# Design review: a nanobody against brain fatty acid-binding protein 7

The target is fatty acid-binding protein 7, brain, from Mollusca.

Target sequence: MTGLDAFVGSWQEQSKEGFDEMASALGLPADKVELYKAAKTAISYGKDGDGWVINVGLVGVPGGREFKFHVGQPYDSADIDGSPMKSLVNVDNGKLVEQHTNQSLGAEMNIERWIEDGQMHVKTSCSGLSMLSKYAKV

Starting nanobody, numbered sequentially along the chain: EVQLVESGGGLVQPGGSLTLSCAASGFTVSTYLMAWYRQAPGKKRELVAYIWPNGNIDYMKSVKGRFTISRDNAKNSVYLQMNSLRAEDTAVYYCAAIDVVTWKDYWGQGTLVTVSS

In silico complex, binder last:
């Protein structure tokens, strides 16, 4: 079973829906909300032996963070601001189903990713709120 | 150490122009998200314009078409060209640098722009 094959490649975020409500609930500084919303995530997936590698960064910014993982096995990761996270990725009917726990705050985010109309759709849920992002393959 | 020094503020008549400068040290302006904010008396500080490391630029709606942000990498400086100034543009203008990896921000002391009506 090829759990991540449809996701292999490089993706750039094109849109966010529900970001303002999520930002408010999470207490993000009001004077940075527009900058956070304007930030576009760049994600790439690749195979790494019997596991997987993900690179996460920002469009137009050199660098980023690399994480290696196996489906079904917890791994150490980081949020976009570098905050330490514990992450778990599973596959369910062609979707990536992910649990991410911010270790400093104890907050849990659930992420679902799926391919629709050639785009990666990403639903992020936290504290009863959700946002939807769409990514284009590059 | 990151330092930002704004200059170029002053008194100007409506319809006039000013150029604000932000001289940076301790980092390279092309590697940070650079932004201008302003704060009018009694109001919250608001984002005016920004430039990303890759050169992407945007503005708040009320200044689009009148203000221009630019970056001079040789002088390690960022500028805000303000044209067609209005009384509502009166504010202290701040240069900000945001480390897009950590999202820490750094601020200058501000420069006052007064548009007399």
């Amino acid at each position: 079973m090829t759990g991540l094959d449809a996701f292999v490649g490089s993706w750039q975020e094109q849109s966010k829906e529900g970001f303002d409500e999520m930002a408010s609930a999470l207490g993000l500084p009001a004077d940075k909300v527009e900058l956070y919303k304007a930030a576009k995530t760049a994600i790439s997936y690749g195979k790494d032996g019997d596991g997987w590698v993900i690179n996460v960064g920002l469009v137009g910014v050199p660098g980023g963070r690399e994480f290696k993982f196996h489906v079904g096995q917890p791994y150490d990761s980081a949020d976009i601001d570098g905050s330490p996270m514990k992450s778990l990725v599973n596959v369910d009917n062609g979707k990536l189903v992910e649990q991410h726990t911010n270790q400093s705050l104890g907050a849990e985010m659930n992420i679902e990713r799926w391919i629709e109309d050639g785009q990666m759709h990403v639903k992020t849920s936290c504290s009863g709120l959700s946002m939807l992002s769409k990514y284009a393959k590059v | 150490e990151v330092q930002l020094v704004e200059s170029g503020g002053g008194l100007v008549q409506p319809g006039g122009s000013l150029t604000l400068s932000c001289a940076a040290s301790g980092f390279t302006v092309s590697t940070y998200l650079m932004a201008w904010y302003r704060q009018a008396p009694g109001k919250k500080r608001e984002l005016v314009a920004y430039i990303w490391p890759n050169g992407n630029i945007d503005y708040m709606k009320s200044v689009k078409g009148r203000f221009t942000i630019s970056r001079d990498n040789a002088k390690n400086s960022v500028y805000l060209q303000m044209n067609s100034l209005r009384a509502e543009d009166t504010a202290v203008y701040y240069c900000a640098a945001i480390d897009v990896v950590t999202w820490k921000d750094y601020w200058g002391q501000g420069t006052l722009v007064t548009v007399s009506s």

The structures and outcomes described here are all computed predictions, and none has been tested experimentally.

## W52Y/N54D

The W52Y/N54D mutant's engagement with the target likely fades relative to the starting design, which remains the baseline. In the binder's CDR2, W52 lies against target A39, L58 and V61, whereas tyrosine reaches only A39. Binder N54 rests on target G60, which aspartate merely grazes. The salt bridge from framework R45 to target D31 also disappears. Reduced nonpolar contact is a plausible cause, but the two mutations cannot be judged separately.

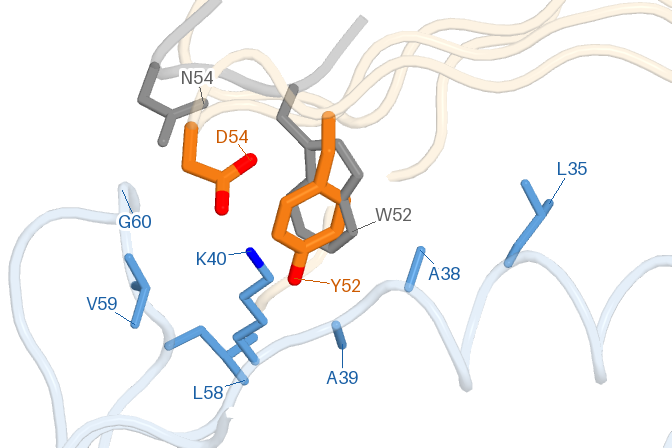
W52Y/N54D, with old side chains in gray, new ones in orange, and target residues including A39, L58 and G60 in blue. Here and below, any dashes link polar atoms that lie close in one sampled model; the text counts only contacts that most of the models share.

## W52F

Taken on its own, W52F appears binding-neutral in the prediction and is not adopted. Phenylalanine keeps target A39 and trades L58 and V61 for A38, while binder V100 loses touch with target V61. The added contact on the target helix may offset these losses.

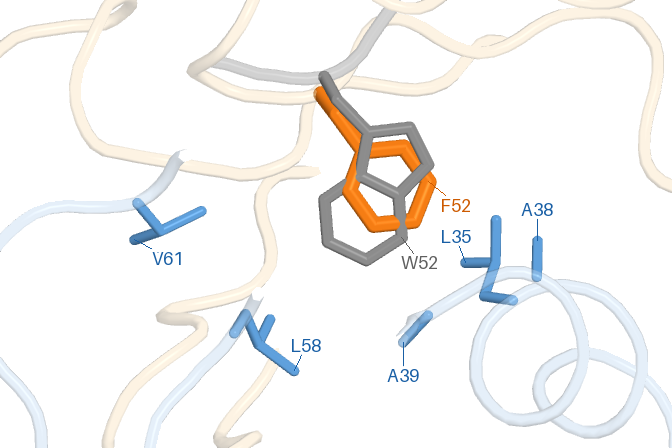
W52F beside target L35, A38, A39, L58 and V61.

## D105Y

With D105Y, the binder is predicted to bind the target far less tightly. D105, in CDR3, sits against target K32 and forms a salt bridge with it. The mutant cannot be placed reliably, so its contacts are unknown, but a bulky neutral ring cannot supply that charge pairing.

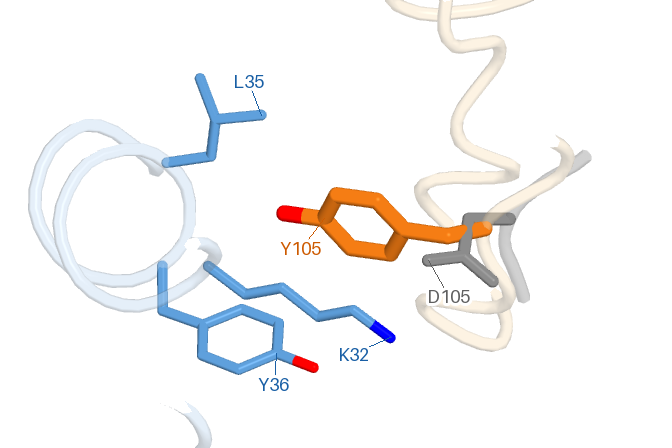
D105Y with target K32, L35 and Y36.

## I98D/V101F

The model says I98D/V101F greatly weakens the interface, leaving no dependable binding geometry. Both CDR3 residues are marginal contacts in the baseline: I98 brushes target L35, and V101 skims target R65, I80, D81 and G82. Such light contacts do not explain the drop. Burying a charge at 98 or crowding the loop at 101 could be responsible.

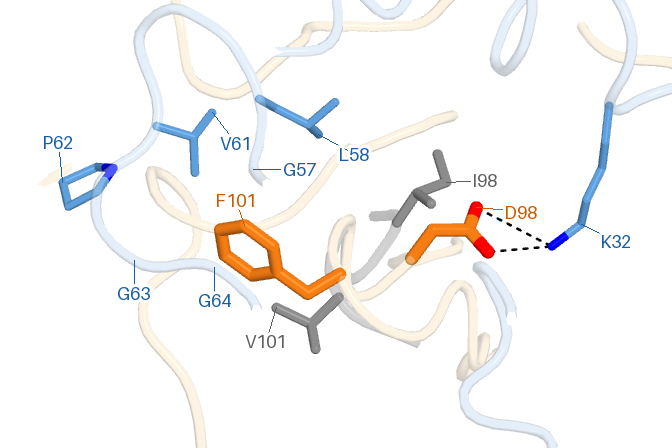
I98D/V101F with target residues including K32, L58 and V61.

## W52M

Predicted binding with W52M worsens. Methionine retains target A39 but gives up L58 and V61. Binder Y50 picks up target A38, yet binder R45 loses its salt bridge to target D31 and binder W103 loses target D81. A flexible chain may support the surrounding interface less well than the rigid tryptophan ring.

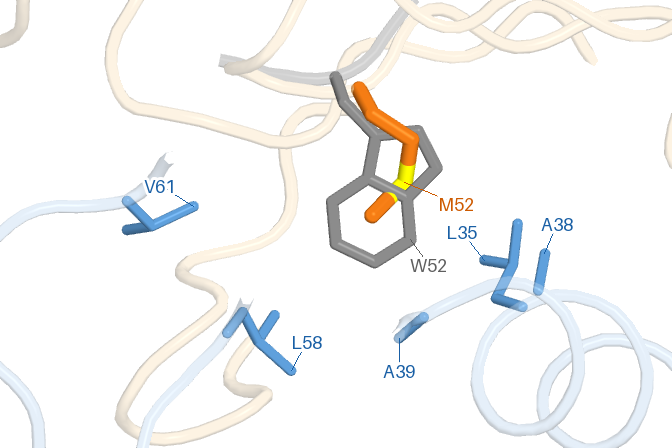
W52M near target A38, A39, L58 and V61.

## V100I

The computed verdict on V100I is reduced binding. Valine and isoleucine at this CDR3 position both meet target L58 and V61, so the contacts do not explain the difference. The extra carbon may fit awkwardly on a side chain that branches next to the backbone.

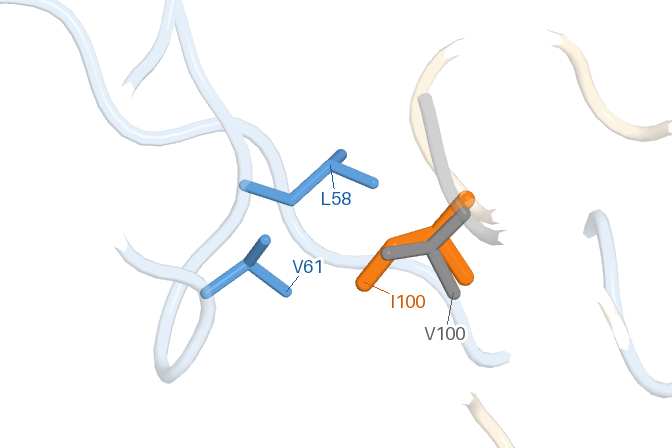
V100I with target L58 and V61.

## V100L

The V100L mutant's engagement with the target likely remains steady, and the baseline keeps valine. Leucine touches the same target pair, L58 and V61. It matches isoleucine in size but branches farther out, which suggests that shape matters on this nonpolar patch.

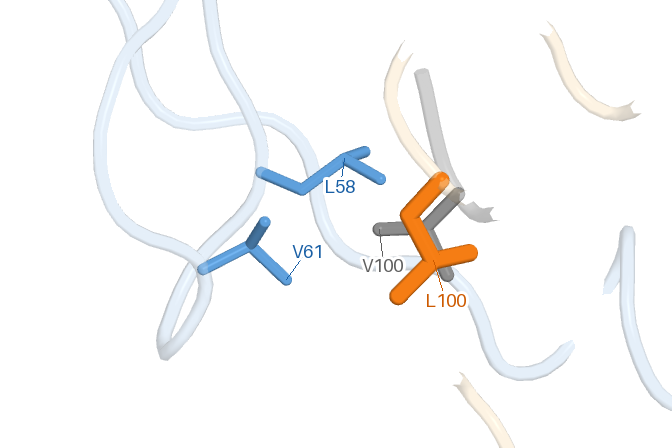
V100L with target L58 and V61.

## W103L

On its own, W103L appears to strongly disfavor binding in the model. W103 in CDR3 spans target L35, Y36, A39, L58 and D81, linking the helix to neighboring strand and loop residues. The mutant has no trustworthy placement. Leucine is also hydrophobic, but is probably too small to cover this surface.

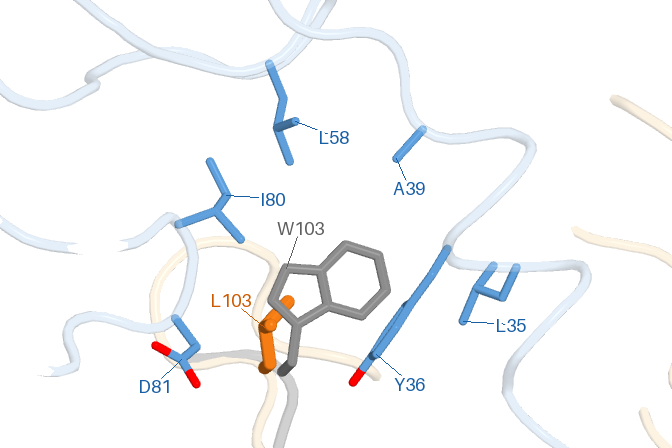
W103L among target L35, Y36, A39, L58, I80 and D81.

## N54S

With N54S, the binder is expected to hold the target less tightly. Serine rests on target G60 just as asparagine does, so no lost contact accounts for the result. The longer amide may simply cover the exposed glycine better.

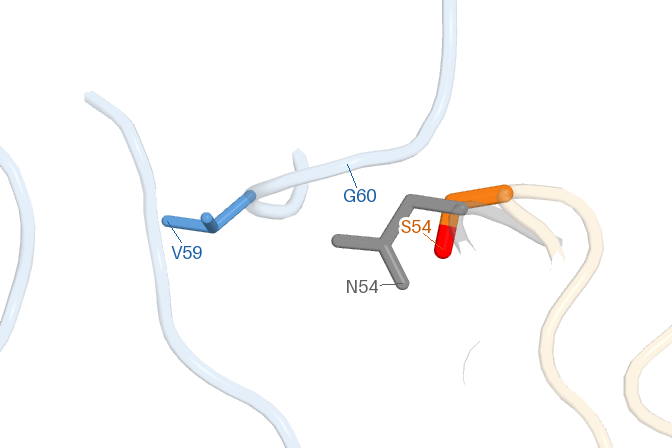
N54S beside target V59 and G60.

## Y50F/W52F

The model says Y50F/W52F strengthens the interface, and this mutant becomes the baseline. In CDR2, F50 keeps the tyrosine's contact with target L35 and adds A38. F52 keeps target A39 and L58, gains A38 and releases V61.

Because W52F alone is neutral, the gain points to Y50F, either by itself or in concert with the smaller ring at 52. Removing the hydroxyl plausibly lets the ring settle against the leucine and alanine of the target helix, whose side chains offer no hydrogen-bond partner.

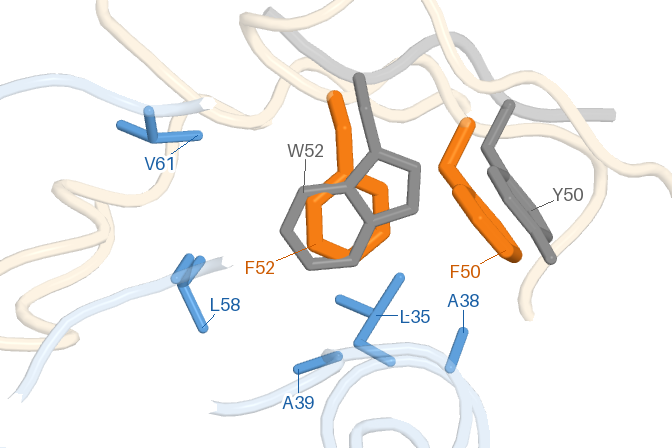
Y50F/W52F with target L35, A38, A39, L58 and V61.

## P53N

Modelled binding with P53N worsens against the new baseline. Both residues touch target V61, leaving the contacts uninformative. Proline may help by stiffening CDR2, and its nonpolar ring is a more natural neighbor for valine than an amide is.

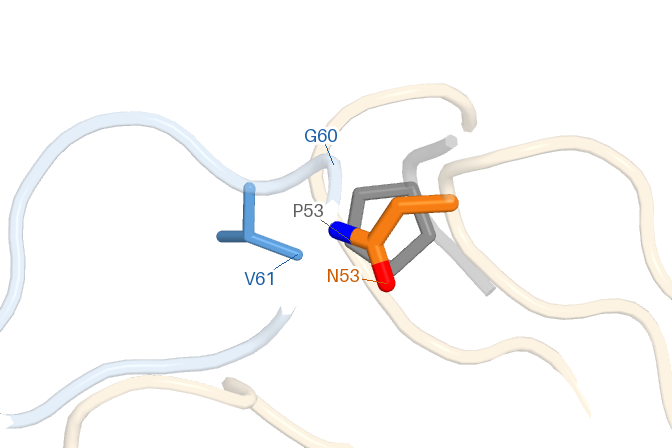
P53N beside target G60 and V61.

## V100L

The computed verdict on V100L this time is improved binding, and it joins Y50F/W52F in the baseline. In this background V100 touches only target L58, and leucine extends the contact to V61. In the starting design valine already reaches both, which may be why the same mutation is neutral there. A mutation's value can change once its neighbors change.

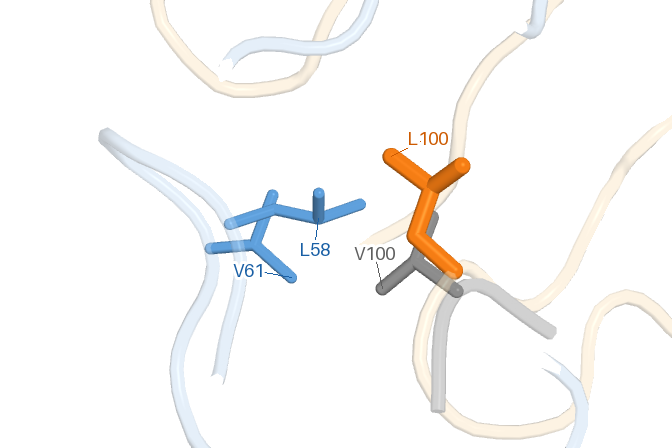
V100L alongside target L58 and V61.

## F52I/V101L

The F52I/V101L mutant's engagement with the target likely fades. Binder F52 now lies on target A38 and A39, while isoleucine leaves both and only grazes V59. Binder position 101 hydrogen-bonds through its backbone to target R65 with either side chain. The lost ring is therefore the likelier cause, though it is not isolated.

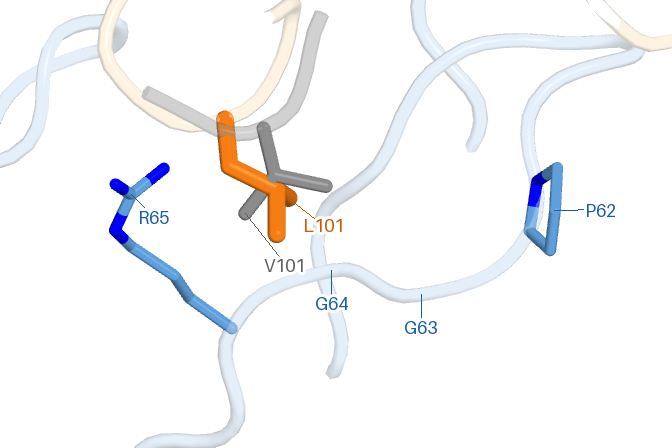
V101L with target P62, G63, G64 and R65.

## L33R/F52L

Taken together, L33R/F52L appears to disfavor binding sharply, and no reliable complex is predicted. In the baseline, L33 of CDR1 contacts target L35, and binder F52 covers target A38 and A39. Bringing a charge to this nonpolar face and removing a flat ring could each be costly.

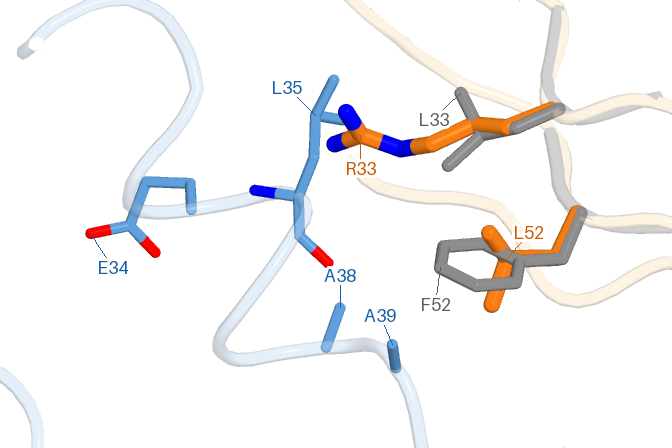
L33R/F52L laid onto the earlier design's pose, with target E34, L35, A38 and A39.

## P53V/L100W

With P53V/L100W, the binder is predicted to bind much less tightly, and its position on the target becomes uncertain. Binder P53 and L100 both lean on target V61, with L100 also meeting target L58. Tryptophan may overfill that space, valine may loosen CDR2, or both may contribute.

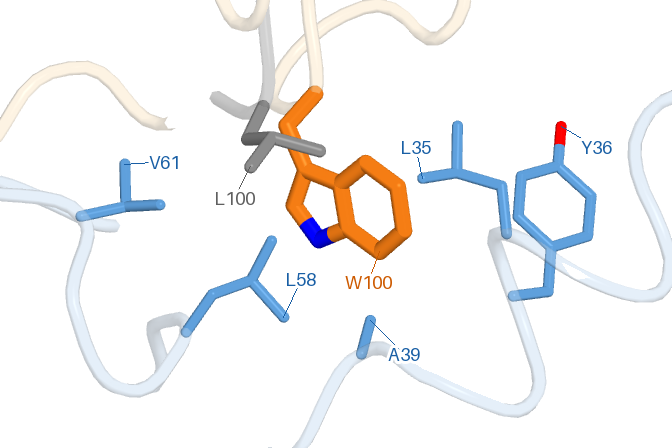
L100W with target L35, Y36, A39, L58 and V61.

## V101K

The model says V101K strengthens the interface, and the mutation is carried into the baseline. The backbone hydrogen bond to target R65 persists and no new contact appears, so the source of the gain is unclear. Lysine may suit a partly exposed rim better than valine, or be attracted at a distance to target D81.

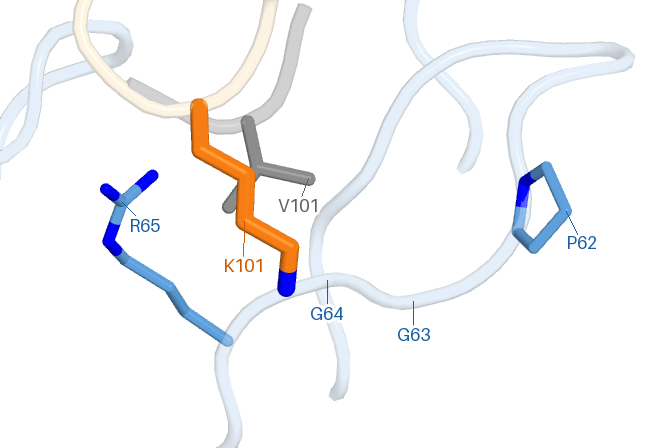
V101K near target P62, G63, G64 and R65.

## L33T/D105G

Predicted binding with L33T/D105G worsens greatly, with no credible bound arrangement. Threonine shortens the side chain facing target L35, and glycine removes the carboxylate that pairs with target K32. The result echoes D105Y, although the change at 33 may share the blame.

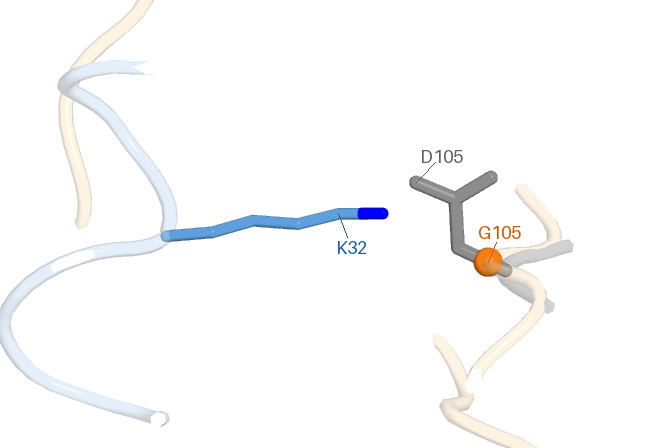
D105G, with the mutant laid onto the earlier design's pose, beside target K32.

## F50I/N54Q

The computed verdict on F50I/N54Q is greatly reduced binding, so the baseline stands. Binder Q54 keeps target G60, adds a backbone-to-backbone hydrogen bond with it and reaches P62, while framework L47 gains target E34. However, I50 retains only target L35, and binder positions 50 and 52 both lose target A38. Aromatic coverage of the helix may matter more than the added contacts, though neither mutation is tested alone.

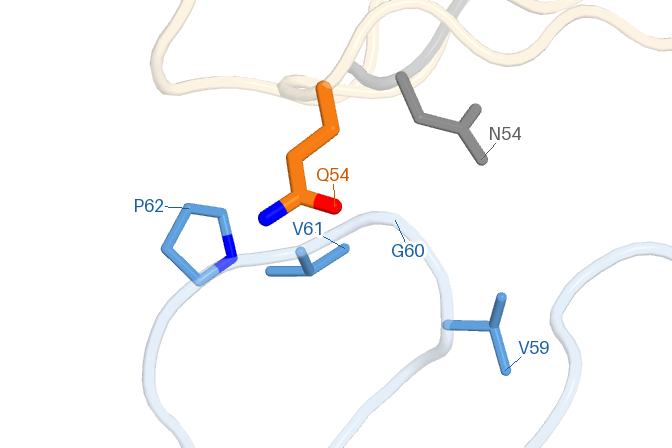
N54Q with target V59, G60, V61 and P62.

## The resulting design

The best design is Y50F/W52F/V100L/V101K. It is predicted to bind far better than the starting nanobody, and its interface is modelled with confidence.

Final sequence: EVQLVESGGGLVQPGGSLTLSCAASGFTVSTYLMAWYRQAPGKKRELVAFIFPNGNIDYMKSVKGRFTISRDNAKNSVYLQMNSLRAEDTAVYYCAAIDLKTWKDYWGQGTLVTVSS

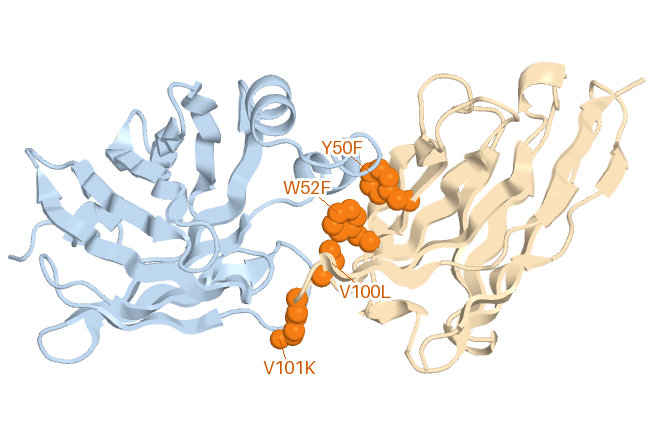
The whole final complex, with the target in pale blue, the binder in pale orange, and side chains that differ from the start as orange spheres.

## What this target wants from a binder

The predictions favor nonpolar, largely aromatic coverage of target L35, Y36, A38 and A39. Binder L33 and L47 meet target L35, paired phenylalanines at 50 and 52 share target A38, and binder W103 stretches from the helix to target I80 and D81. On the adjacent target patch at L58, G60 and V61, they favor binder P53, N54 and, once the phenylalanines are present, leucine at 100.

Around that core, the favored design pairs binder D105 with target K32 and framework R45 with target D31, whose backbone also hydrogen-bonds to binder Y37. Binder position 101 meets target R65 through its backbone, and lysine is preferred there over valine.

The predictions argue against replacing D105, shrinking W103, or using methionine at 52, asparagine at 53, serine at 54 or isoleucine at 100. Branched aliphatic residues at 50 or 52, polar or charged residues at 33 or 98, and large rings at 100 or 101 also look unfavorable, but that evidence comes only from double mutants.